# Mutating a nanobody against a DUF2093 domain-containing protein

Target, a DUF2093 domain-containing protein: MNRFEGSGNREAKIRYLDGDFQIVLPGSHVTCATSGKLIPLDELRYWSVARQEPYADAEASFEGDKRAGILPNQRR

Starting nanobody, numbered sequentially along the chain: QVQLVEYGGGSVQAGGYLRLSCVASGSTSSIDIMGWYRQAPGKERELVASISSGGSTTYADSVKGRFTISRDNAKNTVYLQMNSLKPEDTAVYYCAAHSSSPGSEPYWGQGTQVTVSS

This is the structural model for those sequences.
């Protein structure tokens, strides 16, 4: 309902899904879980569903897996 | 689903060279970034080099000038030429790949051992 009230320069709250995401609380950006960079929602394309973490780029996504201890064969 | 298989690991004396390759198979059409990470015993996995489908490269400072990453997009294969090898380069080298599809997650290979003896 109050989506545009929270959409200015506020951090959004996002539920990450396989191939998509849902805006739970409106905002302009999220914070990359591994680099700390702000990610505008229209540029958001990397995330982990299992960890509910967004990433700024592919390198940050690799770092997310590294920090989580993902073994080479766990994702098959 | 994407599978990554590394080739070319082995043992070499310091000052020597090795060339690694990694072949991606499966649903490979959306792979954008490929690269190499390494993990030495008792250390964290670290980026060695990465290359985009457009040819943009990134190297760890510790390997600049000695290692060269290259890529054959038609074969979905990434290569790592490792020259002037040092004992400090001893590690398991993992191939890594990332799709450009929204919300996709990284793929990792099984790893190949590189051992550099002094």
């Amino acid at each position: 309902m109050n989506r545009f009230e929270g959409s200015g320069n506020r951090e959004a709250k996002i539920r990450y899904l396989d191939g998509d995401f849902q805006i739970v609380l409106p905002g302009s950006h999220v914070t990359c879980a591994t680099s700390g960079k702000l990610i505008p929602l229209d540029e958001l394309r990397y995330w982990s569903v299992a960890r509910q973490e967004p990433y700024a780029d592919a390198e940050a996504s690799f770092e997310g897996d590294k920090r989580a201890g993902i073994l080479p064969n766990q994702r098959r | 689903q994407v599978q990554l298989v590394e080739y070319g690991g082995g043992s070499v004396q310091a000052g020597g060279y090795l060339r690694l390759s990694c072949v991606a198979s499966g649903s490979t059409s959306s792979i954008d970034i490929m690269g190499w990470y390494r993990q030495a015993p008792g250390k964290e996995r670290e980026l060695v080099a990465s290359i985009s489908s457009g040819g943009s490269t990134t190297y760890a400072d510790s390997v600049k000038g000695r290692f060269t990453i290259s890529r054959d997009n038609a074969k979905n294969t990434v290569y790592l030429q490792m020259n002037s090898l040092k004992p400090e380069d001893t590690a398991v080298y993992y191939c890594a790949a990332h799709s450009s599809s929204p919300g996709s997650e990284p793929y990792w290979g099984q790893g190949t051992q590189v051992t550099v003896s002094s």

All structures and binding effects described here are predicted by computation and have not been measured experimentally.

## S101Y+E105T

The starting design is the first baseline. In its CDR3, Ser101 grazes target Arg45, while Glu105 packs against target Ser48 and Arg75, forming a salt bridge with the arginine but lying near the like charge of Asp65.

The variant performs on a par with the baseline in silico and is not kept. Tyr101 rests against target Asp18 and Gly19, and binder Pro102 gains packing on Gly19 and Trp47, plus a backbone hydrogen bond to Gly19. Thr105 makes no lasting contact, so gains and losses may cancel.

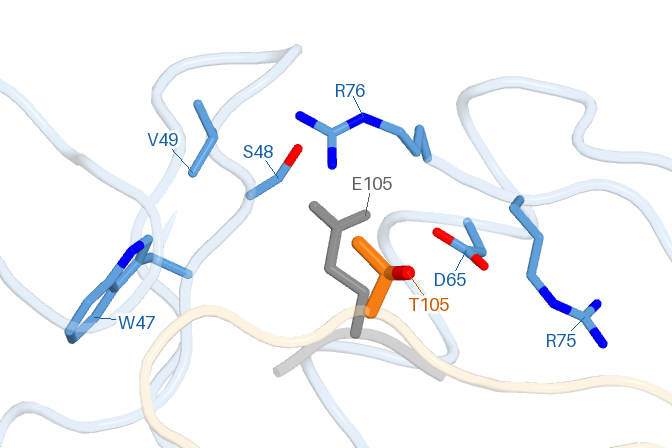
Position 105 in E105T, with the old side chain gray, the new one orange and target residues blue, including Ser48, Asp65 and Arg75. These views use one predicted model apiece and draw its polar contacts as dashes; a bond that most other predictions lack is treated as absent in the text.

## H98Y+S100K

Binder His98, in CDR3, sits against target Tyr46, Ala58, Ser61 and Phe62 and hydrogen-bonds to Ser61. The backbone of Ser100 hydrogen-bonds to target Arg45.

The modelled interface deteriorates sharply, and no reliable binding mode emerges. Tyrosine may be too long for the histidine's site, or lysine may be repelled by the target arginine.

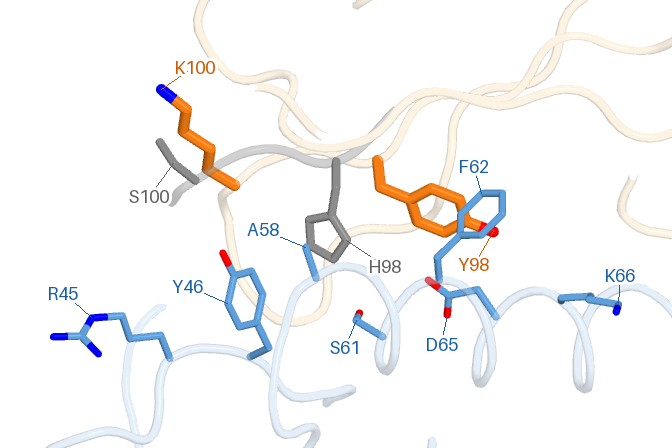
H98Y+S100K with target Arg45, Tyr46, Ala58, Ser61 and Phe62.

## I33V+E105A

Ile33, in CDR1, packs on target Ala58. Binder Glu105 lies between the attraction of target Arg75 and the repulsion of Asp65.

This variant outperforms the baseline in silico and replaces it. Val33 touches both Ala58 and Phe62 of the target helix, Ala105 has no persistent partner, and binder Pro102 now packs on target Trp47. The salt bridge appears dispensable, perhaps because the nearby aspartate offsets it. Either mutation could account for the gain.

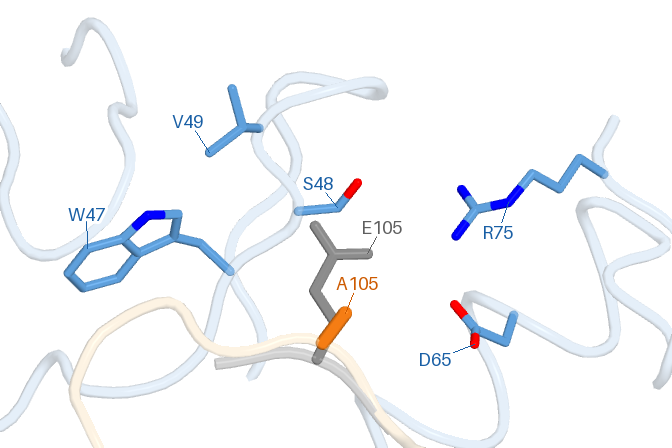
E105A with target Ser48, Asp65 and Arg75.

## S99F+P102E

Within CDR3, Ser99 only brushes target Tyr46, and Pro102 lies against target Trp47.

The pair underperforms badly in silico, leaving the nanobody's placement uncertain. Glutamate would exchange a rigid, nonpolar ring for a flexible, charged chain beside the tryptophan, and phenylalanine may crowd the loop.

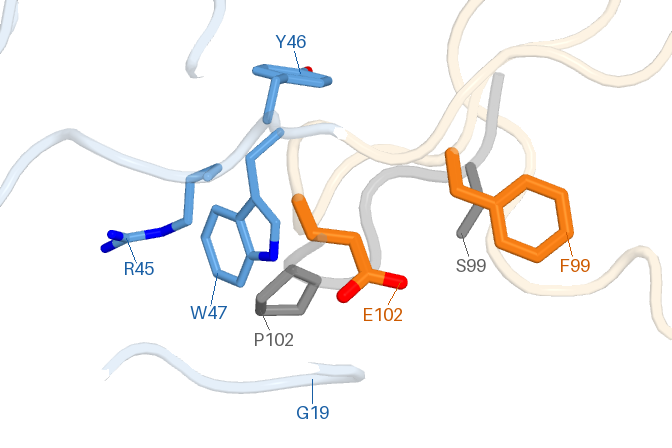
S99F+P102E overlaid on the baseline pose, with target Tyr46 and Trp47.

## S99G+P106F

Here the lightly engaged Ser99 changes along with CDR3 Pro106, which packs on Ser61, Phe62 and Asp65 of the target helix.

A large deterioration of the modelled interface follows, with no dependable docking. Proline's compact ring may fit where phenylalanine cannot, and both mutations could loosen the loop.

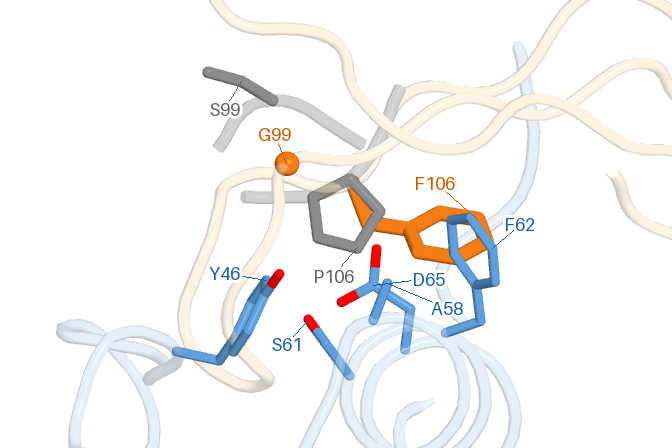
S99G+P106F overlaid on the baseline pose, with target Tyr46, Ser61, Phe62 and Asp65.

## G103E+S104T

Gly103 of CDR3 forms a backbone-to-backbone hydrogen bond with target Arg45. Its neighbor Ser104 makes slight contact with target Trp47.

In silico, the variant underperforms by a wide margin and yields no trustworthy complex. Glycine permits close approaches and backbone angles that other residues disfavor, so its loss is a plausible cause, though threonine's share is unresolved.

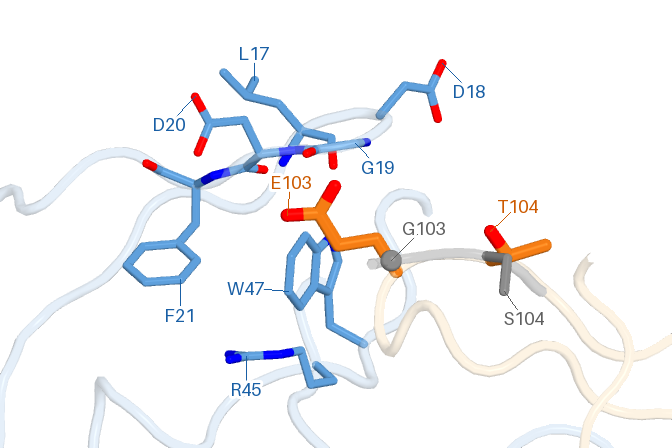
G103E+S104T overlaid on the baseline pose, with target Asp18, Gly19, Arg45 and Trp47.

## G103I+P106S

These mutations replace binder Gly103, bonded to the backbone of target Arg45, and Pro106, seated against the target helix.

The modelled interface deteriorates severely, and the binding mode is undefined. Branched isoleucine could obstruct the backbone pairing, while serine offers less rigidity and nonpolar surface than proline.

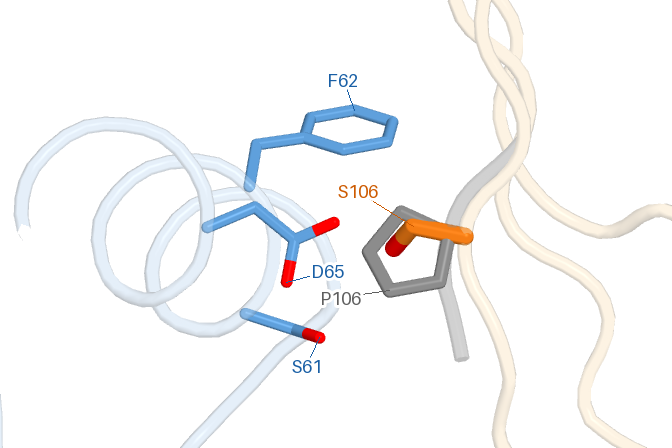
P106S overlaid on the baseline pose, with target Ser61, Phe62 and Asp65.

## V33P+A96W

Binder Val33 contacts target Ala58 and Phe62, and Ala96, at the base of CDR3, packs on the same phenylalanine.

The variant heavily underperforms the baseline in silico, with no convincing placement. Tryptophan probably overfills a space suited to a methyl group, and proline may distort the end of CDR1.

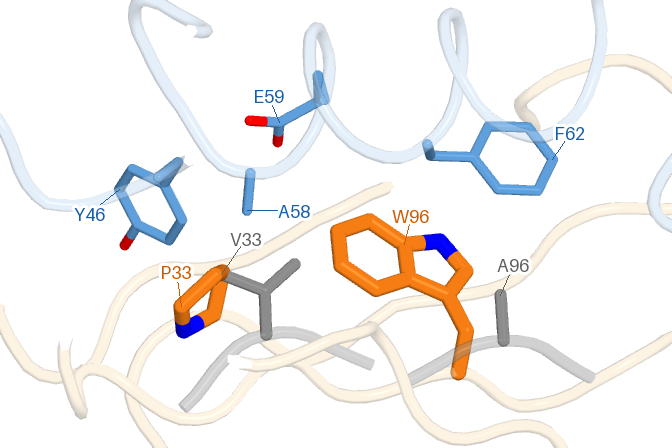
V33P+A96W with target Ala58, Glu59 and Phe62.

## S101G+P106F

Binder Ser101 has only marginal contact with target Arg45, whereas Pro106 rests on target Ser61, Phe62 and Asp65.

Again the modelled interface deteriorates greatly and the docking is uncertain. Both variants containing P106F fare this way, which casts suspicion on the bulky ring, although each also introduces a glycine.

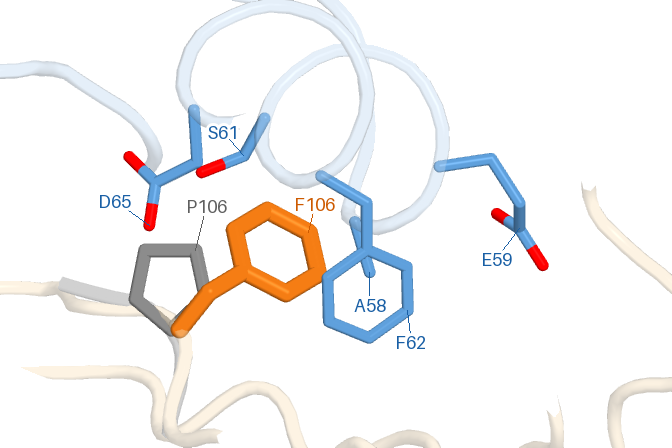
P106F overlaid on the baseline pose, with target Ser61, Phe62 and Asp65.

## V33A+S50E

Binder Val33 covers target Ala58 and Phe62. Ser50, in CDR2, hydrogen-bonds to target Glu59.

This combination underperforms markedly in silico. Ala33 scarcely reaches Ala58 and loses Phe62, while Glu50 puts a negative charge near Glu59. Framework Arg45 of the binder gains packing on target Leu71, but that apparently cannot make up for the lost nonpolar contact and likely repulsion.

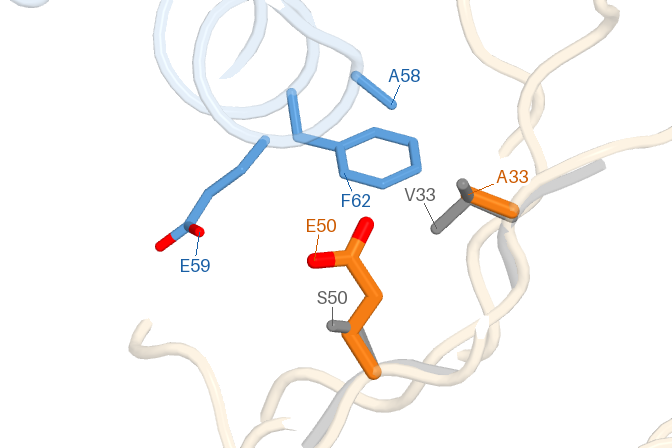
V33A+S50E with target Ala58, Glu59 and Phe62.

## S101V+G103P

Both CDR3 positions face target Arg45, Ser101 with a glancing contact and Gly103 with its backbone hydrogen bond.

The modelled interface deteriorates steeply, giving no credible arrangement of the chains. Proline restricts the backbone and lacks an amide hydrogen, so it could disrupt the pairing; valine's effect cannot be separated.

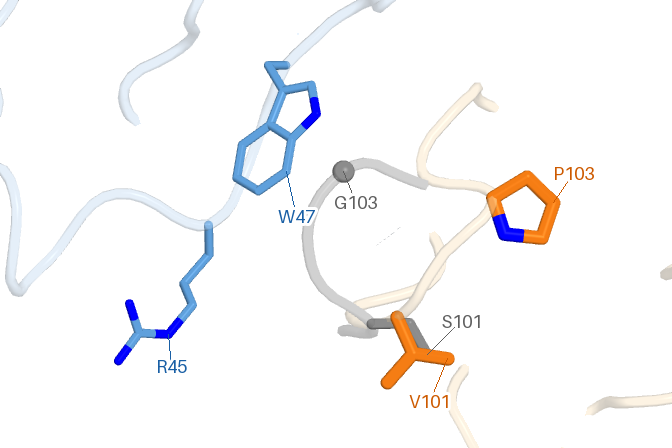
S101V+G103P overlaid on the baseline pose, with target Arg45 and Trp47.

## A97N+G103A

Ala97 of CDR3 barely meets target Phe62. Binder Gly103, paired with target Arg45, receives just a methyl group.

The result underperforms strongly in silico and has no settled binding mode. Every replacement of Gly103 fares poorly, suggesting that even a small side chain is unwelcome. Each comes with another mutation, however, and polar Asn97 may also be disruptive.

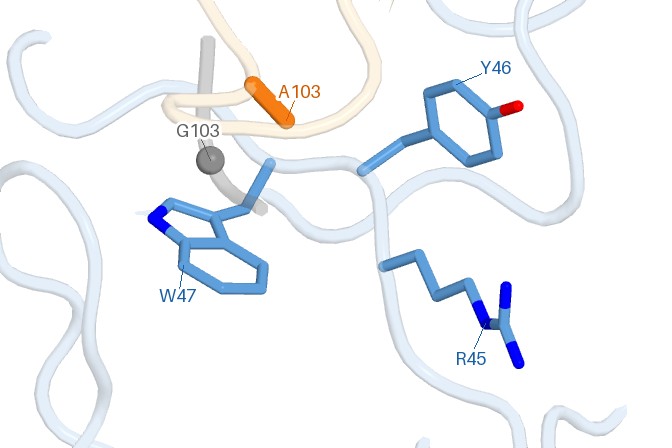
G103A with target Arg45, Tyr46 and Trp47.

## V33A+A96I

Binder Val33, which touches target Ala58 and Phe62, becomes smaller, while Ala96, also against Phe62, becomes larger.

The modelled interface deteriorates substantially, with no reliable placement. Bulk seems not to be transferable between these sites: alanine may leave a gap at position 33 while isoleucine crowds position 96.

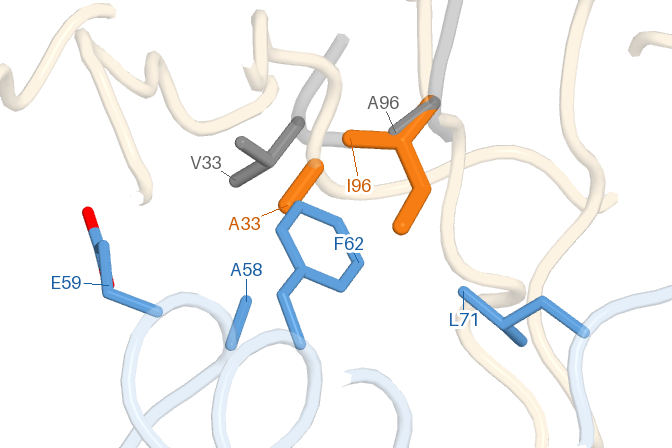
V33A+A96I with target Ala58, Glu59 and Phe62.

## H98L+S104T

Binder His98 packs between target Tyr46 and the helix and hydrogen-bonds to Ser61. Ser104 skims target Trp47.

In silico this variant greatly underperforms, and its docking is unresolved. Leucine cannot form the side-chain hydrogen bond. Together with the earlier tyrosine variant, this suggests that the site favors histidine's particular size and polarity.

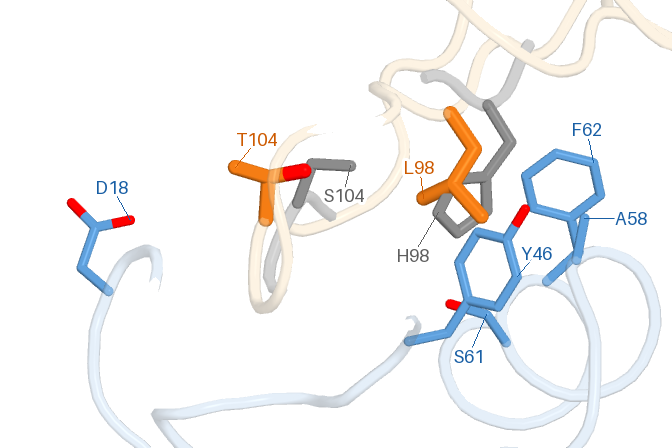
H98L+S104T with target Tyr46, Ala58, Ser61 and Phe62.

## S50L+S104T

Ser50 of CDR2 offers a hydrogen bond to target Glu59, and Ser104 of CDR3 lightly touches target Trp47.

The modelled interface improves greatly, and this variant becomes the baseline. Leu50 gives up the hydrogen bond but packs on target Glu59 and Phe62, while Thr104 remains peripheral. Added nonpolar cover on Phe62 is the likeliest explanation, although neither mutation is tested alone. Threonine's acceptance here also points toward G103E and H98L as the liabilities in its earlier pairings.

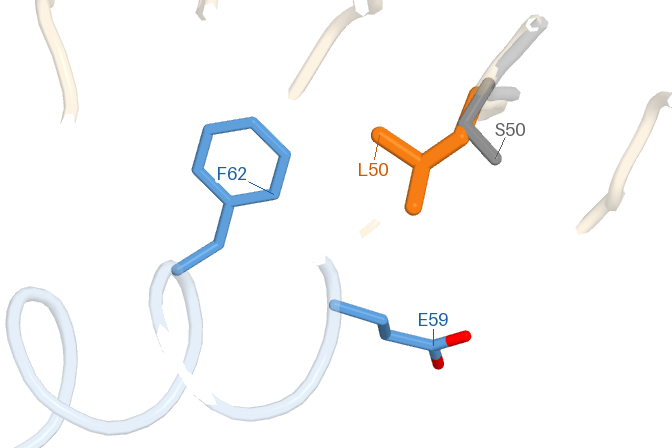
S50L with target Glu59 and Phe62.

## L50G+T58P

In CDR2, Leu50 packs on target Glu59 and Phe62, and Thr58 just reaches Glu59.

The variant underperforms the new baseline drastically in silico, without a dependable pose, and is set aside. Glycine removes the side chain covering Phe62, and proline may disturb the binder's local backbone.

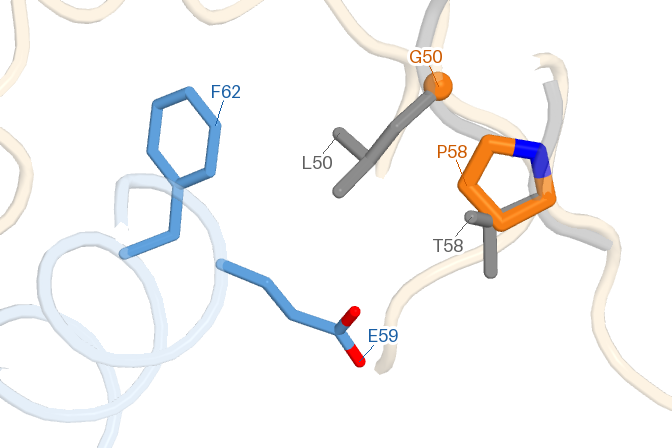
L50G+T58P overlaid on the baseline pose, with target Glu59 and Phe62.

## The resulting design

The best design carries I33V+S50L+S104T+E105A. It far outperforms the starting nanobody in silico, and its interface is predicted with confidence.

Its sequence: QVQLVEYGGGSVQAGGYLRLSCVASGSTSSIDVMGWYRQAPGKERELVALISSGGSTTYADSVKGRFTISRDNAKNTVYLQMNSLKPEDTAVYYCAAHSSSPGTAPYWGQGTQVTVSS

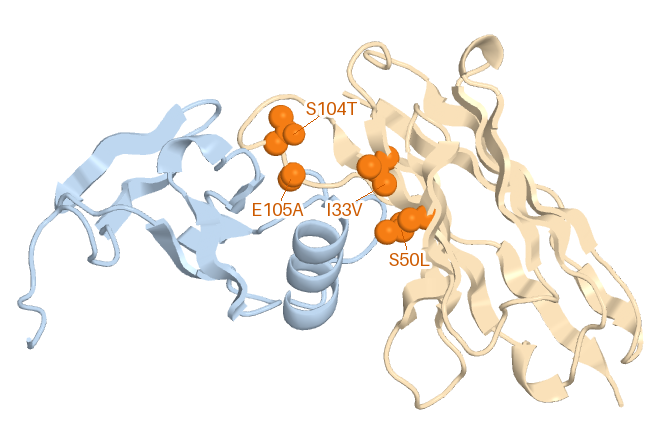
The whole final complex, with the target pale blue, the binder pale orange and side chains that differ from the start as orange spheres.

## What this target wants from a binder

The predictions favor close-fitting, largely nonpolar cover around target Phe62, supplied by binder Val33, Tyr37, Leu50, Ala96, His98, Pro106 and Trp108. Size appears to matter: a medium aliphatic side chain suits positions 33 and 50, a small one suits 96, and proline suits 106.

Polar contacts surround this patch. Binder His98 hydrogen-bonds to target Ser61, Tyr37 to Glu63 and Trp108 to Asp65. In the framework, binder Glu44 forms a salt bridge with target Lys66, binder Arg45 hydrogen-bonds to Lys66 and Ile70, and Tyr94 packs on target Pro72; these framework positions are untested by mutation. In CDR3, the predictions favor keeping Pro102 against target Trp47 and Gly103 paired with the backbone of target Arg45, while position 105 needs no salt bridge.

The models argue against a negative charge facing target Glu59, very small residues at binder positions 33 and 50, bulk at 96 or 106, and replacement of His98 or Gly103. Because every variant carries paired mutations, these single-position preferences remain inferences.